Designing a minibinder for the ACT domain-containing protein CLI_3063

An exposed protein strand poses two chemical problems: its backbone needs hydrogen-bond partners, and its greasy side chains need shelter from water. This site on the UPF0735 protein CLI_3063 of Clostridium botulinum presents both to an 85-residue binder.

Target sequence: MPNKFLIIDNSILPDIFEKVVKVKELLANGKVKDITEGVKTVGISRSTYYKYKDFVFSVSEGVKSQKATIGLLLGHERGTLSKILDRIAEYQGNILTINQDIPINNTANVSITFDISQMSIGLKELVEEIKNTKNVIKVDLIAME

Starting binder: QTIDELIIKLVDLIIEINEADEDERKEIAKEILEVLEELEGKGANIEVPYKEEDEDAEEAIKYIARYALREGINGIGIRIPFSLN

Predicted starting complex, target first:
Amino acid sequence: MPNKFLIIDNSILPDIFEKVVKVKELLANGKVKDITEGVKTVGISRSTYYKYKDFVFSVSEGVKSQKATIGLLLGHERGTLSKILDRIAEYQGNILTINQDIPINNTANVSITFDISQMSIGLKELVEEIKNTKNVIKVDLIAME
Amino acid sequence: QTIDELIIKLVDLIIEINEADEDERKEIAKEILEVLEELEGKGANIEVPYKEEDEDAEEAIKYIARYALREGINGIGIRIPFSLN
Repeated sequence: MPNKFLIIDNSILPDIFEKVVKVKELLANGKVKDITEGVKTVGISRSTYYKYKDFVFSVSEGVKSQKATIGLLLGHERGTLSKILDRIAEYQGNILTINQDIPINNTANVSITFDISQMSIGLKELVEEIKNTKNVIKVDLIAME
Repeated sequence: QTIDELIIKLVDLIIEINEADEDERKEIAKEILEVLEELEGKGANIEVPYKEEDEDAEEAIKYIARYALREGINGIGIRIPFSLN
């Protein structure tokens, strides 16, 4: 049976859970040497940390070093790809690879792979913005790694 | 009861149901559903991503992270190690 999860947006997240996740982050990054130091740093008890640590995790830590690949079908107009790359960079996407196929019937297939770990918007919203850009015929999310 | 208090209660109930026996589990599940309904009534948006198949907790966390990124949700995941169905 599949595991069930709830996602709680930061806007309604109680501080206690944010602190539990912060302790995990500090340990993983080596910024504290043990749990005792971690809980003191964020201001929770050891018992609170142990109560919640196995049930609460950061979704942003889960996407660290994650990449997305989008496929584009672009029309003939010069500069469309450049605009799309600028938009991804504007939202803190780090471009890793660009592959452009030879145009067929004045359209070109392009795939872009970029690091999404620091992005300032959701990938779904980014895809919608690219979809609504002039001379973009089609946009698909091909993969997330 | 504030949204904060309800979310803390929700997580505490999830922890409690994880250690509950079969008789207690039904009652705790009812309480969980009541808290979720009250949160919805107060306008709190809590996402319940469905993953069809995964026994590995690490892979499930990656799935939830990818789901949150796709939907534009910034927050934390709360693990429910069993079905509430």

The binder's strand initially pairs with target L6, I8, F55 and F57, while its first helix covers target P14, F17 and Y52. All structures and binding changes here are computed, not measured. Each trial is compared with the current lead, at first the starting binder, and every change refers to a binder residue.

1. Q: What does I8F+K62Y do? A: The modelled interaction gets weaker. In the first helix, binder F8 covers target P14, I16 and F17 just as isoleucine did, so the ring finds no new partner. Binder Y62 reaches target G62, but binder I7 loses target F17, and binder L69 loses target I116 and L123. Neither change is kept.

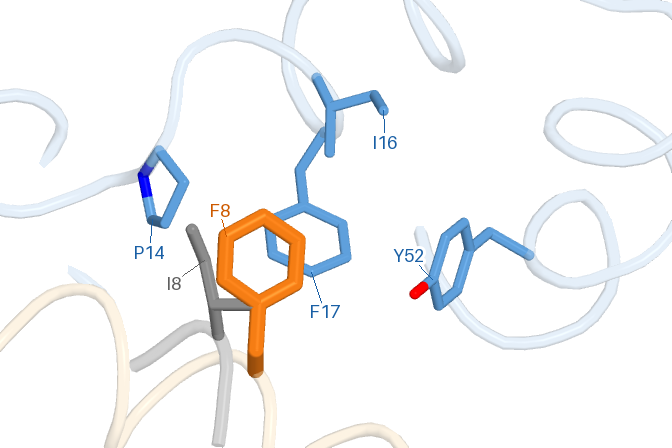
I8F near target P14, I16, F17 and Y52, with the old side chain gray, the new one orange and target residues blue. These views use one predicted model apiece and draw its polar contacts as dashes; a bond that most other predictions lack is treated as absent in the text.

2. Q: What follows from G77K+I78V, in the binder's strand? A: The modelled interaction gets stronger, giving a new lead. Glycine offered only a backbone hydrogen bond to target F57. Lysine keeps it, lies against target F5, F57, S58 and V59, and bonds to the backbone of E61. Binder V78 still pairs with target L6 but loses I8. Lysine's long hydrocarbon stem and polar tip plausibly outweigh that loss, though the changes are not tested separately.

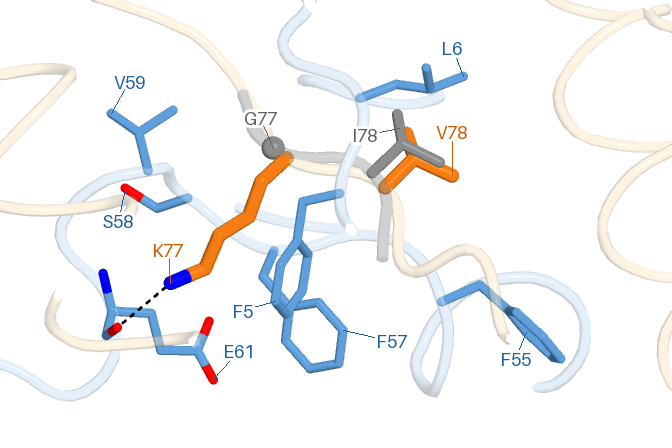
G77K+I78V among target F5, L6, F57, S58, V59 and E61.

3. Q: How does Y50P+I64T+R79P fare? A: It strengthens the modelled interaction, and all three changes carry forward. Binder position 50 has no steady contact either way, and T64 touches target F5 and I7 as isoleucine did. At strand position 79, proline gives up arginine's hydrogen bonds to target N3 and F55 but extends its packing from F5 to P2, F55 and F57. Nesting a rigid, nonpolar ring among aromatics may repay the lost bonds.

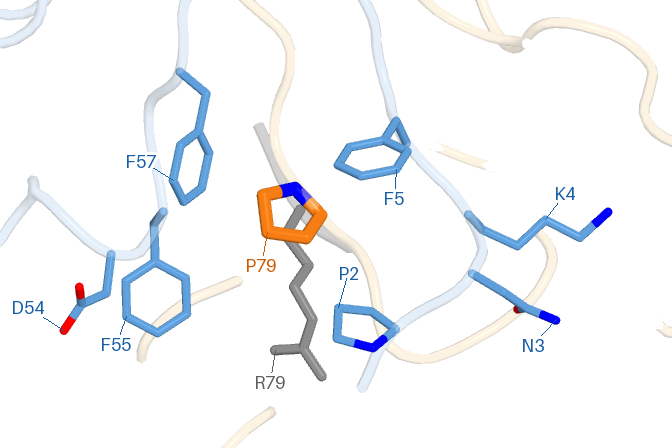
R79P beside target P2, N3, F5, F55 and F57.

4. Q: What about E19Q+K51V? A: A stronger modelled interaction makes this the current lead. Binder position 19 stays out of steady contact. In the loop, binder K51 only grazed target N3 and K4, whereas V51 hydrogen-bonds through its backbone to K4. Binder E53 and N74 gain bonds to target N3 and D9, and binder I14 meets target L6. Removing a positive charge near a target lysine may help the loop settle.

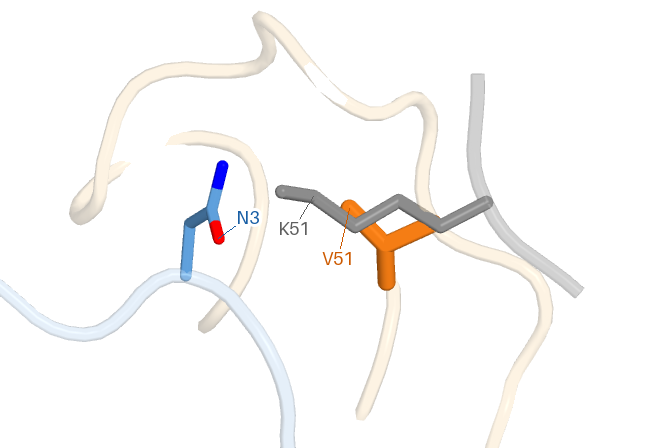
K51V near target N3, with the old binder overlaid on the new pose.

5. Q: What is the effect of D56N+I76W? A: The modelled interaction gets much weaker, so the lead stands. Binder I76 rested against target I8, L13, V56 and F57. Tryptophan keeps the backbone pairing but trades packing on I8 and F57 for polar N10 and S58, suggesting a poor fit in this hydrophobic patch. Binder position 56 loses its faint contact with target N3, and binder E53 and E55 lose their bonds to it.

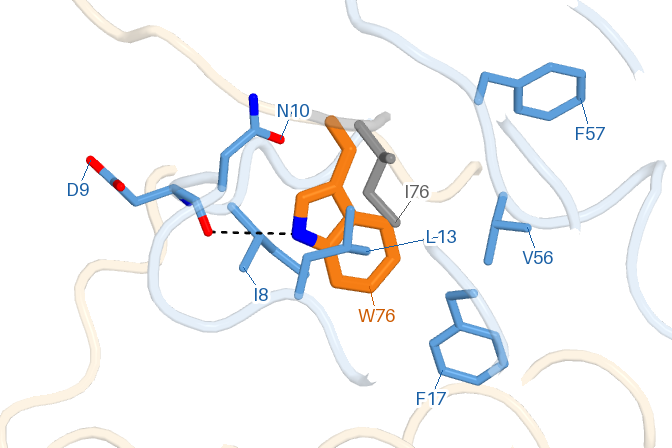
I76W among target I8, N10, L13, V56 and F57, with the old binder overlaid.

6. Q: Where does I3E+I80A leave the design? A: With a weaker modelled interaction, and both changes are dropped. Binder E3 still touches target I12, and binder A80 retains its contacts with target K4 and L6. The partners are unchanged, but a charged group and a lone methyl probably shield these nonpolar surfaces less well than two isoleucines.

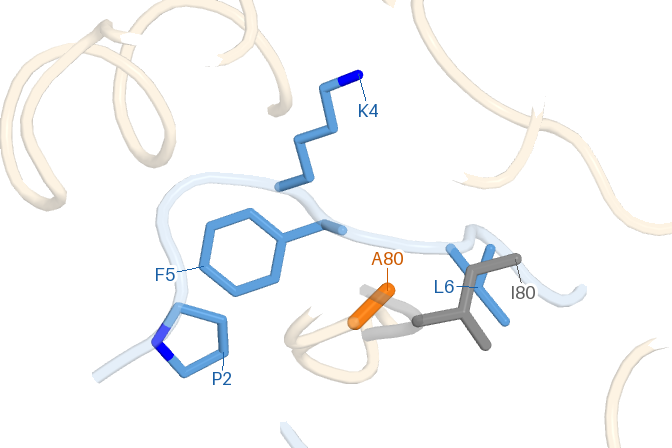
I80A beside target P2, K4, F5 and L6.

7. Q: What comes of I14F+E53W+S83Q? A: The modelled interaction weakens sharply, leaving the lead in place. Binder F14 still meets target L6, but binder L10 no longer does, perhaps displaced by the ring. Binder W53 loses the backbone bond to target N3, and binder Q83 lacks serine's contact with target K4. The blame cannot be divided.

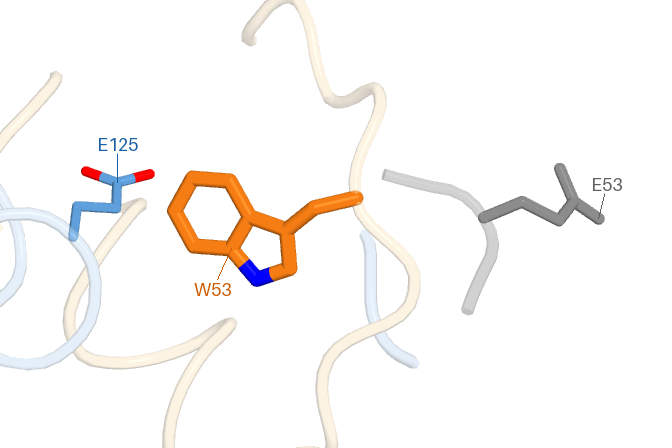
E53W near target E125, with the old binder overlaid.

8. Q: How does I14A+K77I+V78I compare? A: Its modelled interaction is much weaker, and it is discarded. Binder A14 no longer reaches target L6. Binder I77 loses lysine's packing on target F57 and S58 and, lacking a polar tip, the bonds to the V59 and E61 backbone. Binder I78 regains target I8, apparently too little compensation.

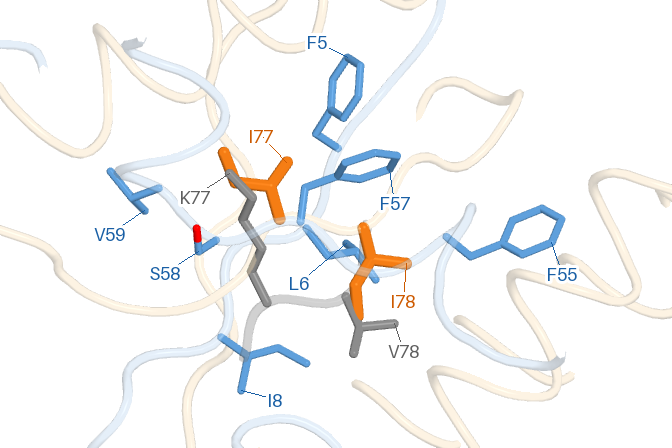
K77I+V78I among target F5, L6, I8, F57, S58 and V59.

9. Q: What happens with D4N+E58P? A: The modelled interaction stays about the same, and the lead is retained. Binder N4 sits against target P14 as aspartate did, suggesting that this contact needs no charge. Binder E58 merely brushed target K64, so proline has little to forfeit.

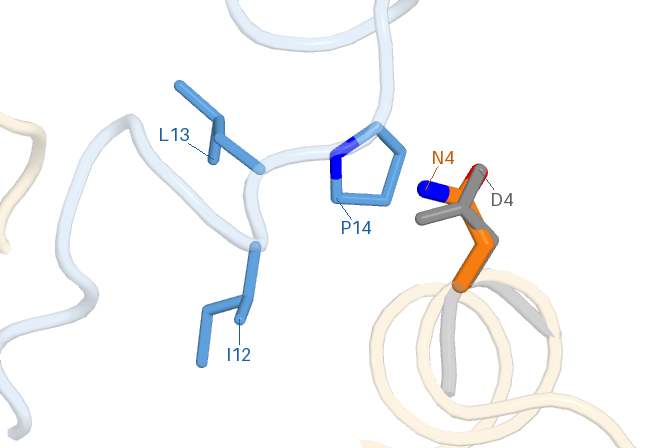
D4N near target I12, L13 and P14, with the old binder overlaid.

10. Q: What does I76L+L84V do? A: It weakens the modelled interaction and is set aside. Binder L76 keeps target L13 and F57 but exchanges packing on I8 and V56 for F17 and V21. Leucine and isoleucine are equal in size, so branching may matter here. Binder V84 also loses a marginal contact with target L6, and binder S83 loses target K4.

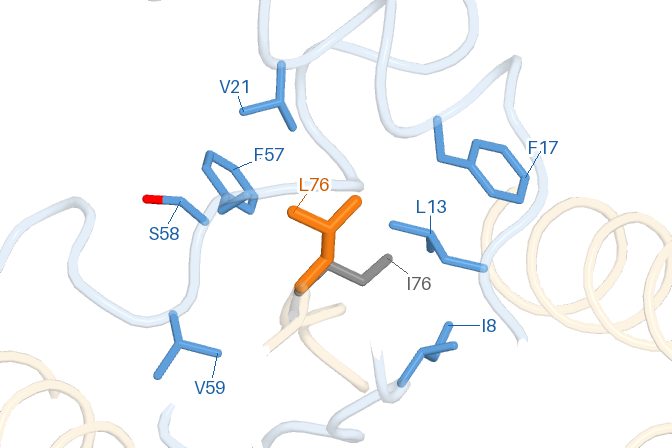
I76L among target I8, L13, F17, V21 and F57, with the old binder overlaid.

11. Q: What results from E47D+E55M? A: The modelled interaction is essentially unchanged, and neither change is adopted. These binder loop positions bond through their backbones, 47 to target I7 and 55 to target N3. Both bonds survive, which probably explains the tolerance, although binder E53 loses its bond to target N3.

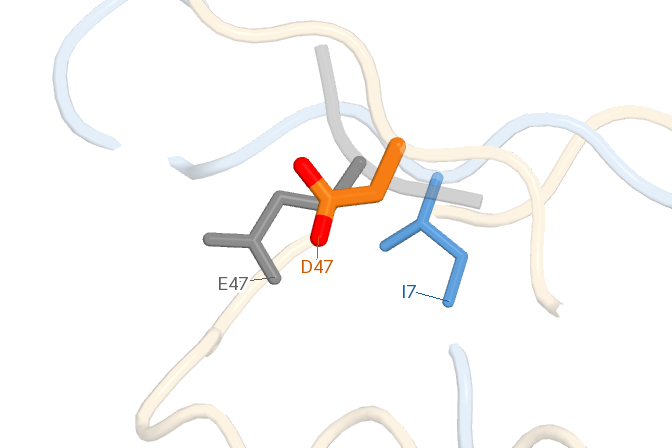
E47D beside target I7.

12. Q: And E55M+K77I? A: The modelled interaction gets weaker, so the lead holds. Binder M55 now only skims target N3. Binder I77 still pairs with and touches target F57, but loses lysine's contacts with F5, S58, V59 and E61. Since E55M was tolerated in trial 11, losing the lysine is the likelier cause.

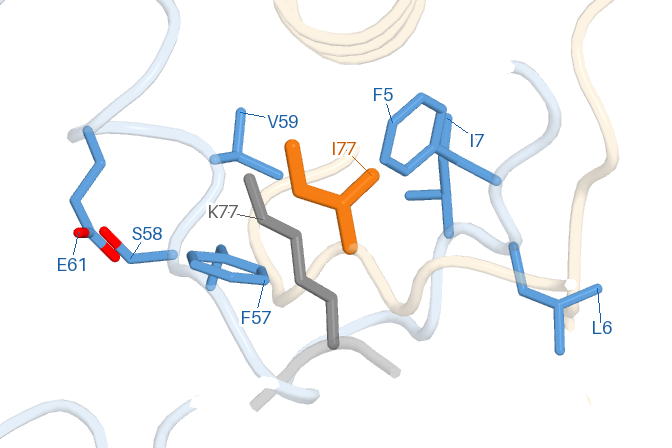
K77I among target F5, F57, S58, V59 and E61.

13. Q: How does T64L+L69I+I76V turn out? A: The result is a weaker modelled interaction, and nothing carries forward. Binder L64 keeps target F5 but loses I7. Binder V76 retains all of isoleucine's partners, though with one carbon fewer it may fill the space less well. Binder I69 gains contacts with target Q66, I116, L123 and M144, so extra contacts alone do not ensure improvement.

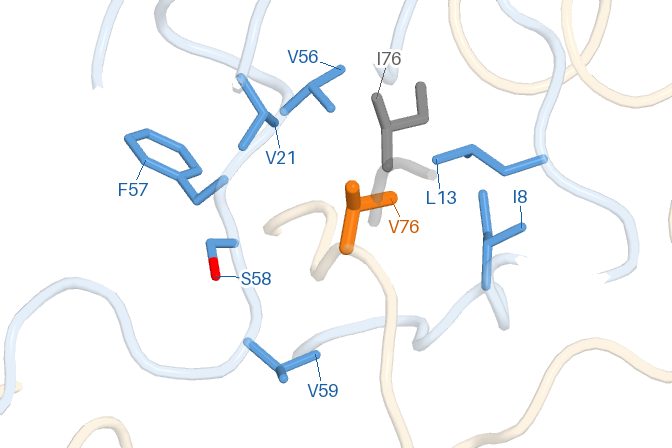
I76V among target I8, L13, V56 and F57.

14. Q: What follows from I46E+K62L? A: The modelled interaction gets far weaker, and the lead stays. Binder I46 covered target L6 and I8 from a loop; glutamate holds neither, probably because burying its charge is costly. Binder L62 makes no steady contact, where lysine grazed target V63. The pose shifts, and the binder's first helix loses contacts with target I12, F17 and K51.

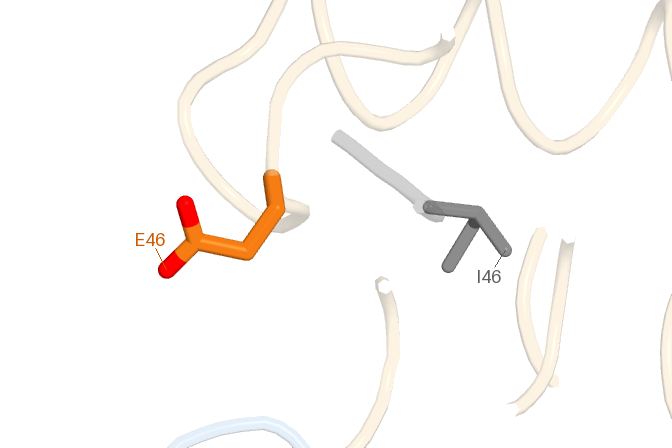
I46E with the old binder overlaid and no target residue close enough to draw.

15. Q: What about I46L+E52L+D56R? A: This weakens the modelled interaction and is not kept. Binder L46 still covers target L6 and I8, while binder positions 52 and 56 had only fleeting contacts to lose. Elsewhere, binder I7, I14 and E53 lose target F17, L6 and N3, respectively. The contacts do not single out a cause.

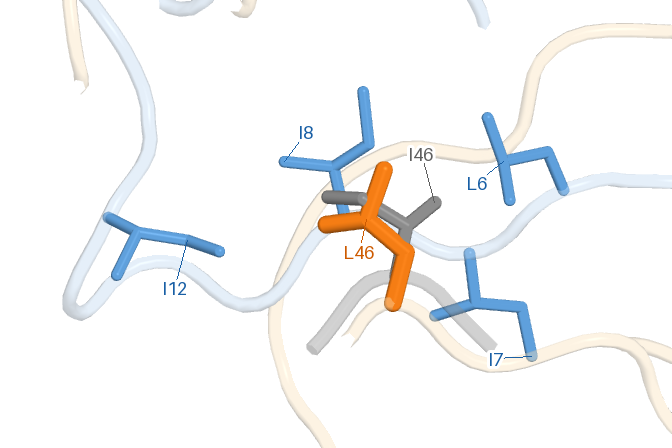
I46L near target L6, I7, I8 and I12, with the old binder overlaid.

16. Q: What is the effect of I8V+N74L+K77E? A: A large weakening of the modelled interaction leaves the lead unchanged. Binder V8 loses target I16, and binder L74 loses the bond to target D9. Binder E77 retains only packing on target F5 and backbone pairing with F57. A carboxylate cannot donate hydrogen bonds to backbone carbonyls as lysine can, which may explain part of the decline.

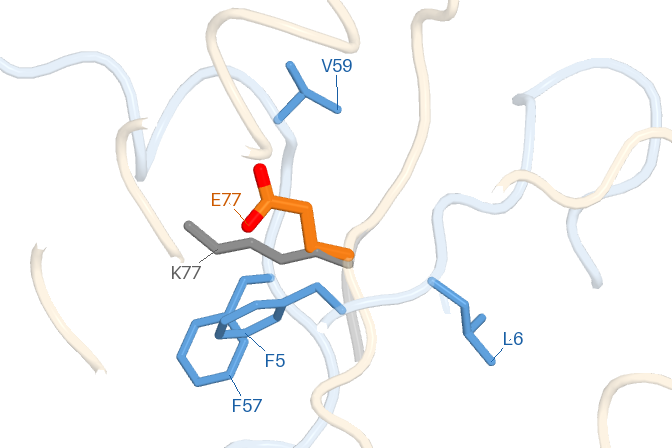
K77E near target F5, L6, F57 and V59, with the old binder overlaid.

17. Q: How does K62Y+I80E fare? A: The modelled interaction is far weaker, and the changes are dropped. No reliable pose emerges, so new contacts cannot be read. Binder K62 only brushed target V63, whereas binder I80 paired with target K4 and covered L6. A charge beside that leucine is a plausible but unproven cause.

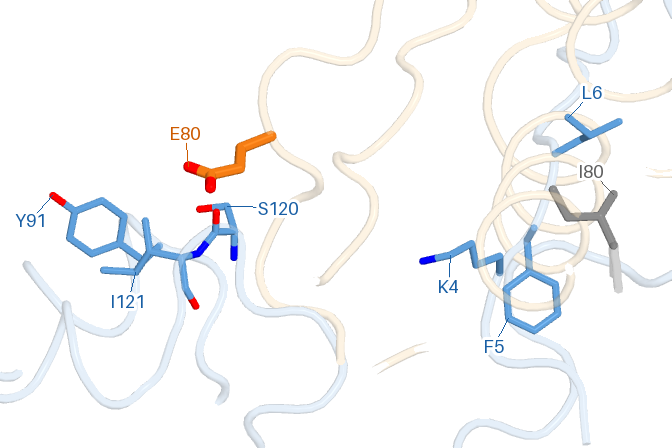
I80E near target K4, F5 and L6, with the variant laid onto the earlier design's pose.

The best design overall comes from trial 4 and carries E19Q+Y50P+K51V+I64T+G77K+I78V+R79P. Its interface is confidently predicted, and its modelled interaction is much stronger than the starting binder's.

Final binder: QTIDELIIKLVDLIIEINQADEDERKEIAKEILEVLEELEGKGANIEVPPVEEDEDAEEAIKYTARYALREGINGIKVPIPFSLN

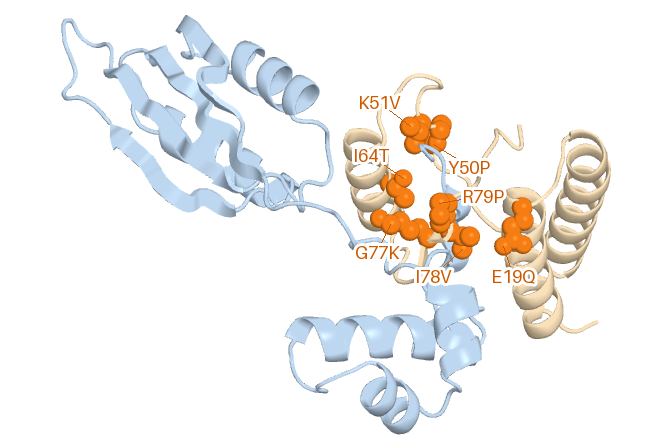
The final complex, with the target pale blue, the binder pale orange and changed side chains as orange spheres.

The predictions favor a binder whose residues 76 to 80 pair with target K4, L6, I8 and F57. Along that stretch they prefer isoleucine at 76, lysine at 77 for both packing and hydrogen bonding, compact valine and proline at 78 and 79, and isoleucine at 80. Aliphatic side chains at binder 7, 8, 14 and 46 cover target L6, I8 and the patch around F17, while binder D12 keeps its salt bridge to target K51 and loop backbones engage target N3 and K4. Binder positions 4, 47, 55 and 58 appear tolerant. Because changes came in groups, individual preferences are inferences, but the predictions argue against acids at binder 46, 77 and 80, bulky aromatics at 8, 14 and 76, and trimming the side chains that shelter target L6.